# Mutants of a minibinder against GDSL esterase/lipase EXL1

The target is GDSL esterase/lipase EXL1 from the PACMAD clade.

Target sequence: MPPVGCVPSQRTLGGGLATRACEPKRNEVALLYNARAQELIAAFNNNNSDVLVVFLDIYSILDDLMERGEEYGFSETTRGCCGTGTIEVTGLCDSRFVSVCDDVSQHVFFDSYHPTERAYRIIVNDIFLNYGHVLFS

Starting binder sequence: GGFASRDEFYDVFAAADPDNPNAAPEAQLARIPDPAIRRRLRRGYHAMRDFLEREHPEARPFSFYAGSSMAVVDRK

Computed backbone of the complex, before any changes:
Amino acid sequence: MPPVGCVPSQRTLGGGLATRACEPKRNEVALLYNARAQELIAAFNNNNSDVLVVFLDIYSILDDLMERGEEYGFSETTRGCCGTGTIEVTGLCDSRFVSVCDDVSQHVFFDSYHPTERAYRIIVNDIFLNYGHVLFS
Amino acid sequence: GGFASRDEFYDVFAAADPDNPNAAPEAQLARIPDPAIRRRLRRGYHAMRDFLEREHPEARPFSFYAGSSMAVVDRK
């Protein structure tokens, strides 16, 4: 589970429209989920000979993307490209009703929940580097 | 094995996009075009759910998120 408290819609509930601080309870839930998921995955892997389940620490990857956004070439890490960038999600991101930013690739998020394609490709590249030895055997 | 390439993994990871907030395992699997990958993920989903129901019934609220936080590979 990613740092869901740091998606643009949750930052609106957390720090608000100006401060954009993450919503801390959502991140606490995400961390608890991830800790429990890793324990359950380890127990499963010890009892299954057919498949291996690999836990992907996308929490740390997406957190780094937002914290060090300029190093990745992002100019906007806390607001989506769609609409105000603070509440709008897929169903509200119709260009007939809301504005879209000038350069989607400068945003980590496309709407108030989903990463941009550029952000997704960076995440996948990081997964390749950190987990490639297990995933690409 | 696992995935044949970075681009193959990207296609699986992008197919797990949470546009559907009711992402049942079959709904997520239907978005994956490669039938062999789809079968492997389905085996992983069922095996994990059966394991949790048997060995860890307290984890019933645990949702399996294929392609975003978890990857499934063959042990071969």

All structures and effects on binding described here are computed predictions, not measurements.

## F62M and R75M

Predicted summary for F62M with R75M: a setback relative to the starting design. Binder loop residue F62 lies against target Y33, A37 and L40, while binder R75 hydrogen-bonds to the backbone of target N45, N48, D50 and V51. The mutant cannot be placed reliably on the target, so its contacts are unknown, and neither mutation can be blamed alone. The starting design remains the parent, the best design so far and the basis for the next mutant.

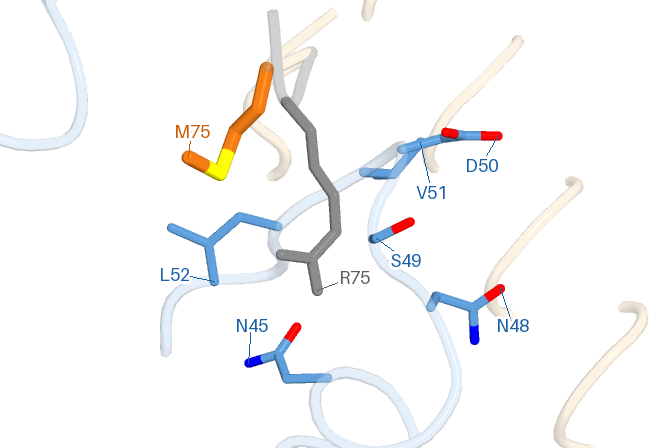
R75M near target N45, N48, D50 and V51, with the old side chain gray, the new one orange and target residues blue. Only one of the repeated predictions is pictured each time, with dashes for its possible hydrogen bonds; some don't hold up in repeat predictions, and the text doesn't count them.

## V73I

With V73I, the binder is predicted to bind the target far more tightly. This binder strand position keeps its backbone hydrogen bond with target L52 and its packing against L135, but stops packing against L52. The whole binder shifts: its I37, L41 and M48 gain contacts with target V51, F44 and Y33, respectively, while its R43 loses a salt bridge to target D50. The extra carbon may help by reseating the strand and helix 3, since it adds no local contact. V73I is carried forward.

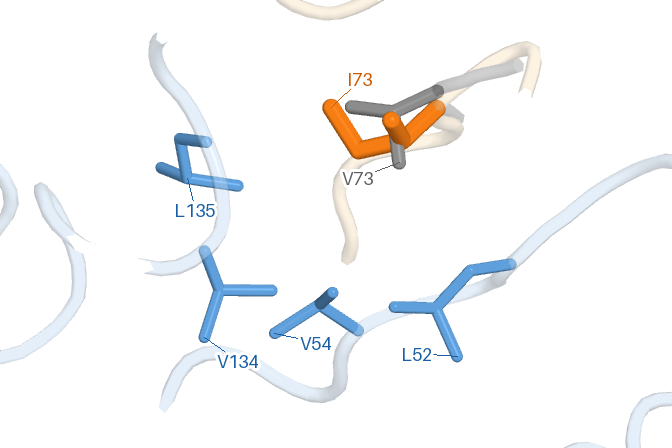
V73I beside target L52, V54, V134 and L135.

## A59L

Predicted annotation for A59L: affinity-enhancing. In the parent, alanine in this binder loop only grazes target V29. Leucine reaches far enough to pack against it, plausibly burying more nonpolar surface on the target helix. Elsewhere, binder R40 replaces binder K76 as a salt-bridge partner of target D50. A59L joins the parent.

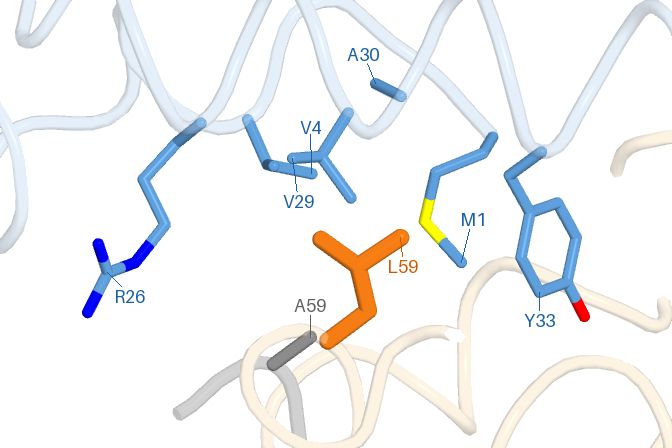
A59L with target R26, V29, A30 and Y33.

## F9L and F51E

The model says F9L with F51E strengthens the interface with the target. In binder helix 1, L9 keeps the phenylalanine's contacts with target V124, I127 and L135 and adds F136. In binder helix 3, F51 has no stable partner, whereas E51 just reaches target R36. Leucine may fit the hydrophobic patch better, and glutamate puts a negative charge near an arginine, but their contributions cannot be separated. Both are kept.

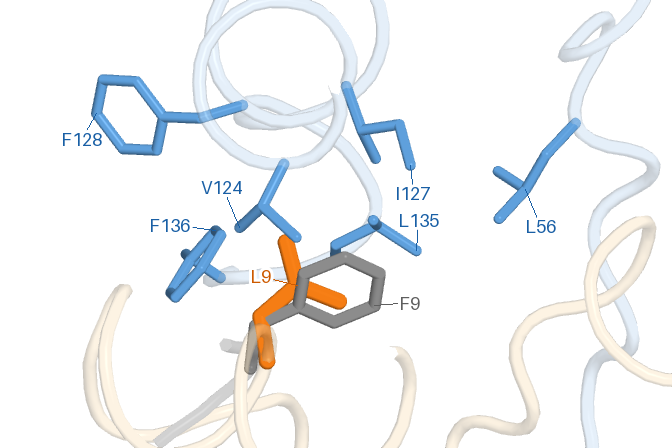
F9L among target V124, I127, L135 and F136.

## L9Q

Relative to the parent, L9Q is expected to reduce binding. Glutamine retains target V124 but gives up I127, L135 and F136, and binder F3 loses its backbone hydrogen bond with target L135. A polar amide probably sits poorly among these hydrophobic side chains. L9 stays.

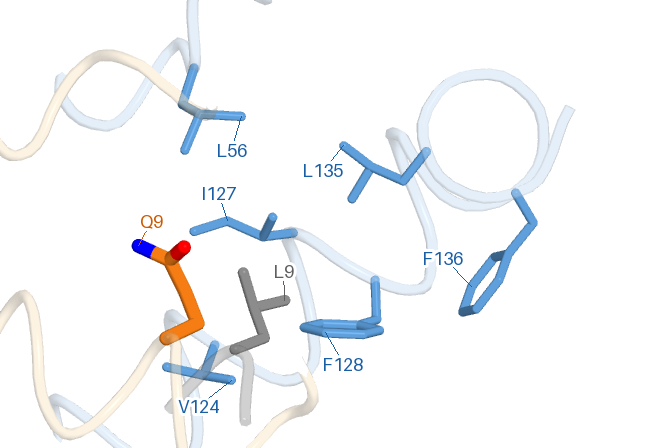
L9Q among target V124, I127, L135 and F136.

## G67L

The computed effect of G67L on binding is detrimental. Glycine and leucine alike only brush target Y33 from binder helix 4, so the added bulk buys no local packing. Binder L9, F13 and F62 lose contact with target L135, I123 and V7, respectively, although binder M48 gains target L40. Leucine may disturb a backbone arrangement that glycine allows. The parent keeps G67.

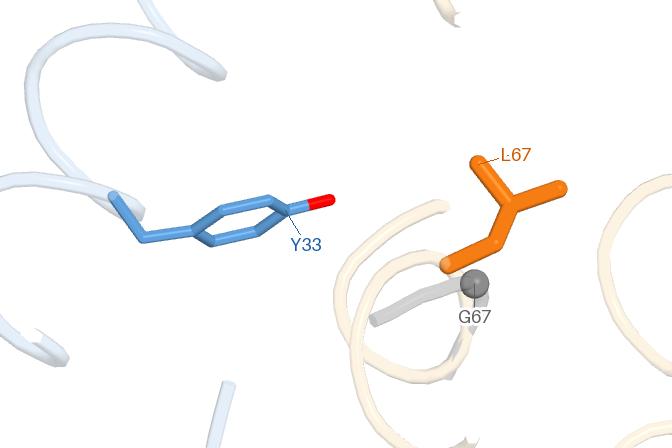
G67L near target Y33.

## V72F

Predicted summary for V72F: an improvement. Valine on the binder strand makes only glancing contact with target V51, L52 and V53, while phenylalanine rests against V53. Its broad ring probably covers the target strand more fully. Binder L9 also gains target F128, binder R40 gains target N48, and binder F13 trades target I58, Y120 and I123 for L56. This mutant becomes the parent.

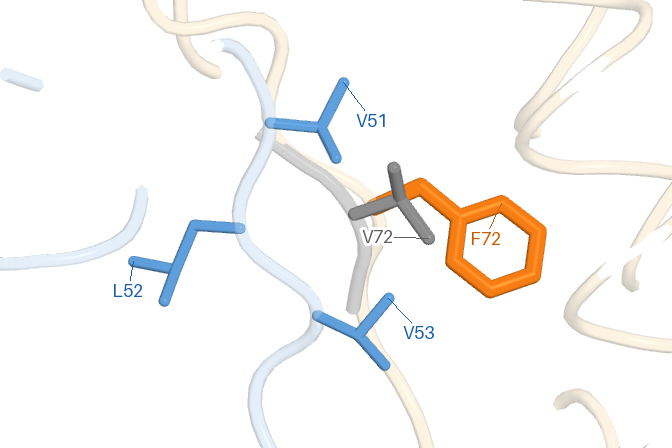
V72F beside target V51, L52 and V53.

## Y45F

With Y45F, the modelled binder appears to bind the target just as tightly. Neither ring makes lasting contact with the target from this position in binder helix 3, which may be why the hydroxyl is dispensable. Binder L9 loses target F128 at no evident cost. The parent is unchanged.

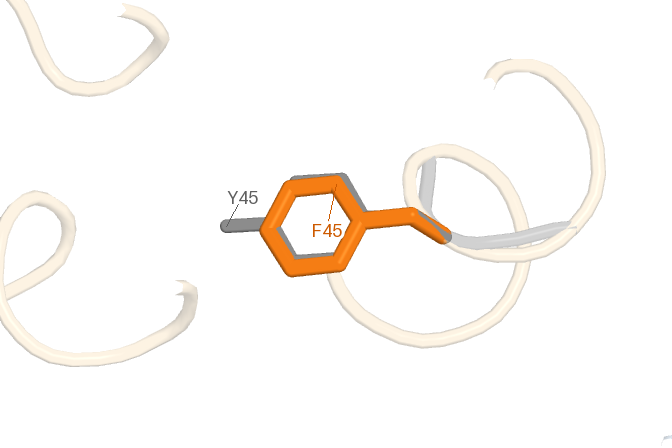
Y45F, with no target residue close enough to be drawn.

## D7Y

Predicted annotation for D7Y: affinity-neutral. D7 in binder helix 1 forms a salt bridge with target R121, and tyrosine removes it without finding another partner. The bridge apparently contributes little, as is common when water competes for charged groups. D7 is retained.

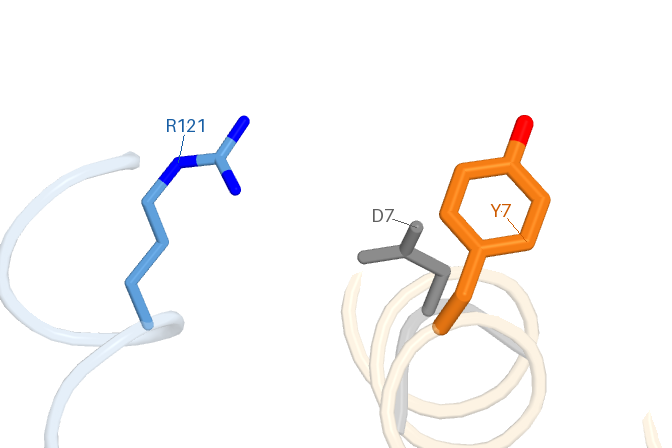
D7Y near target R121.

## R40N

The model says R40N leaves the strength of the interface intact. R40 in binder helix 3 leans on target N48 and forms a salt bridge with D50. Asparagine instead hydrogen-bonds to N48, and binder A71 gains contact with target L135. One polar interaction with this target loop may substitute for another. The mutation is not carried forward.

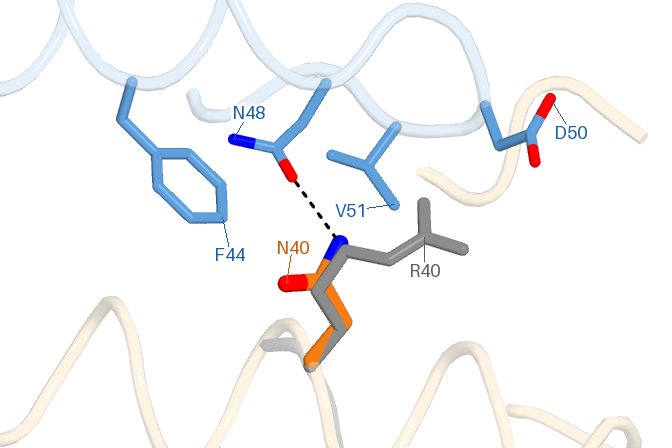
R40N with target F44, N48, D50 and V51.

## F72N

Relative to the parent, F72N is predicted to reduce binding. The ring's packing against target V53 gives way to marginal contact with L52 and V53. Binder L9, R40 and E55 also stop packing against target F128, N48 and R36, respectively. Asparagine is probably too small and polar to cover this part of the strand. F72 stays.

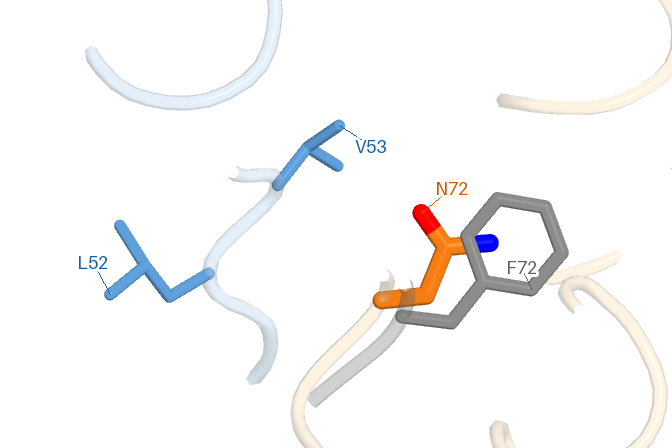
F72N beside target L52 and V53.

## S68A

The computed effect of S68A on binding is neutral. Both serine and alanine in binder helix 4 sit at the fringe of target L56 and I58, and no other contact changes. The hydroxyl seems to add nothing to the interface. The parent keeps S68.

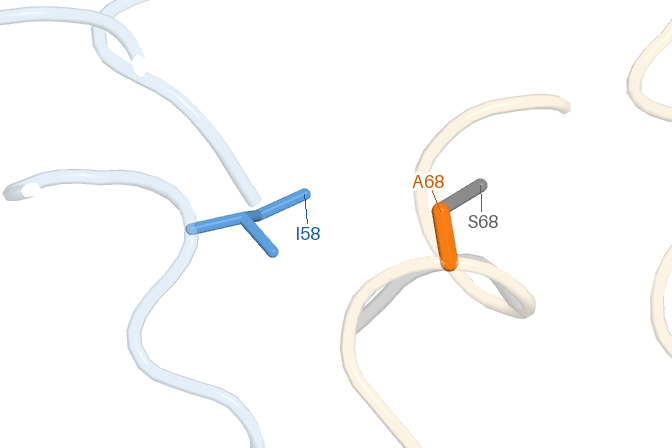
S68A near target I58.

## F62L and I73W

Predicted summary for F62L with I73W: a setback. In the current parent, binder F62 contacts target M1, V4, Q10 and Y113, of which leucine keeps only V4 and Y113. Binder W73 preserves the backbone hydrogen bond with target L52 and the packing against L52 and L135, and extends to F136 and S137. Lost loop packing may outweigh that gain, or tryptophan may be too bulky despite its added contacts. The double mutant cannot distinguish these explanations, and both mutations are dropped.

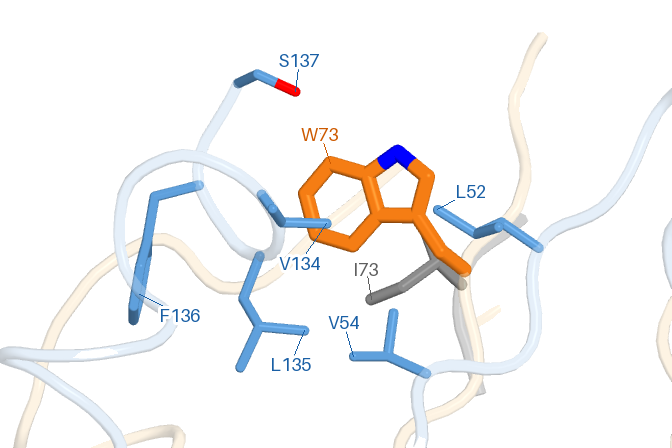
I73W with target L52, L135, F136 and S137.

## H56S

With H56S, the binder is expected to hold the target about as tightly. Histidine in this binder loop lies against target V29, L32 and Y33, while serine only skims V29 and Y33. Binder R40 also stops packing against target N48. New contacts from binder L59 to target A30 and from binder Y65 to target V4 may compensate. H56 remains in the parent.

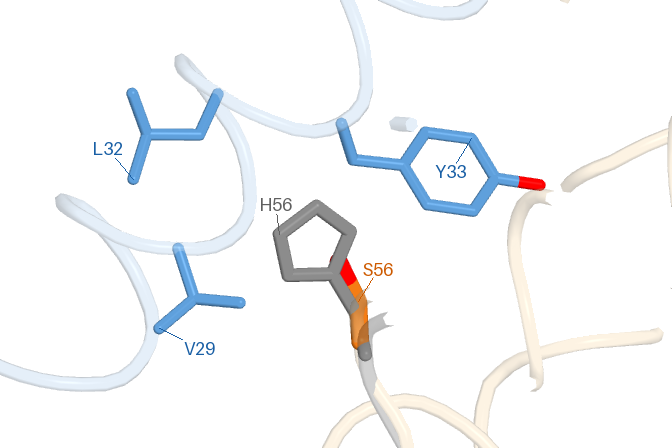
H56S beside target V29, L32 and Y33.

## F72T

Predicted annotation for F72T: affinity-reducing. Threonine still packs against target V53, so the local contact alone does not explain the result. Binder L9 loses target F128 and binder R40 loses target N48 and D50, although binder I32, I37 and L41 gain contacts. Since valine, asparagine and threonine all fare worse than phenylalanine, a large nonpolar side chain here probably helps seat the wider interface. F72 is retained.

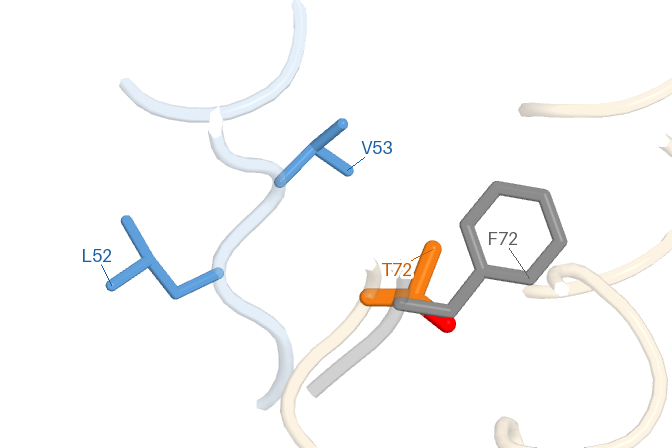
F72T beside target L52 and V53.

## R75L

Relative to the parent, R75L does essentially nothing to predicted binding. Like arginine, leucine in this binder loop makes a backbone hydrogen bond with target D50 and lies against D50, V51 and L52. In this parent, the position seems to work through its backbone and aliphatic carbons, with little need for charge. The mutation is not kept.

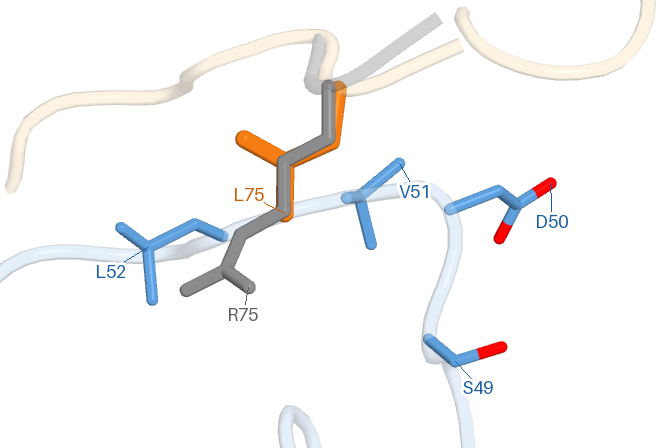
R75L with target S49, D50, V51 and L52.

## V73I, A59L, F9L, F51E and V72F together

The best design overall carries these five mutations. It is predicted to bind far better than the starting design, and its interface is modelled with confidence.

Final binder sequence: GGFASRDELYDVFAAADPDNPNAAPEAQLARIPDPAIRRRLRRGYHAMRDELEREHPELRPFSFYAGSSMAFIDRK

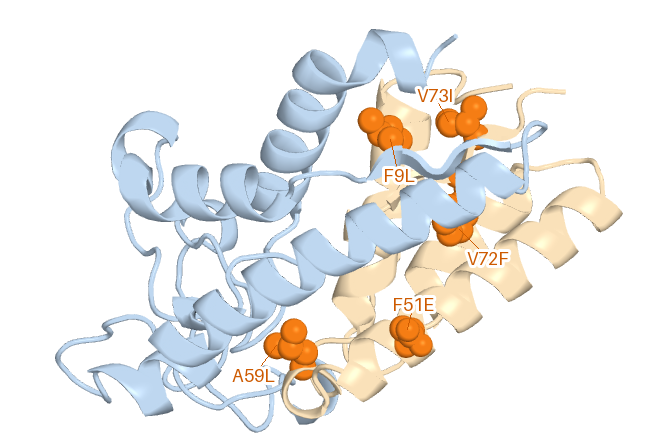
The final complex, with the target pale blue, the binder pale orange and side chains that differ from the start as orange spheres.

## What this target wants from a binder

The predictions favor a binder whose residues 69 to 75 pair backbone to backbone with target D50, L52, V54 and L56. Along that stretch, they prefer isoleucine at binder 73, against target L135, and a large aromatic side chain at 72, against target V53.

Hydrophobic packing flanks the strand: leucine suits binder 9, facing target V124, I127, L135 and F136, and binder 59, facing target V29 and Y33. Binder E51 forms a salt bridge with target R36 in the final model, though its benefit is not isolated from F9L. Binder positions 7, 40, 45, 56, 68 and 75 each tolerate the single substitution tested alone, even where it removes a salt bridge.

The predictions disfavor polar glutamine at binder 9, small or polar residues at 72, and leucine in place of G67. They also suggest caution with binder F62, since both mutants that replace it fare worse, although each carries a second mutation.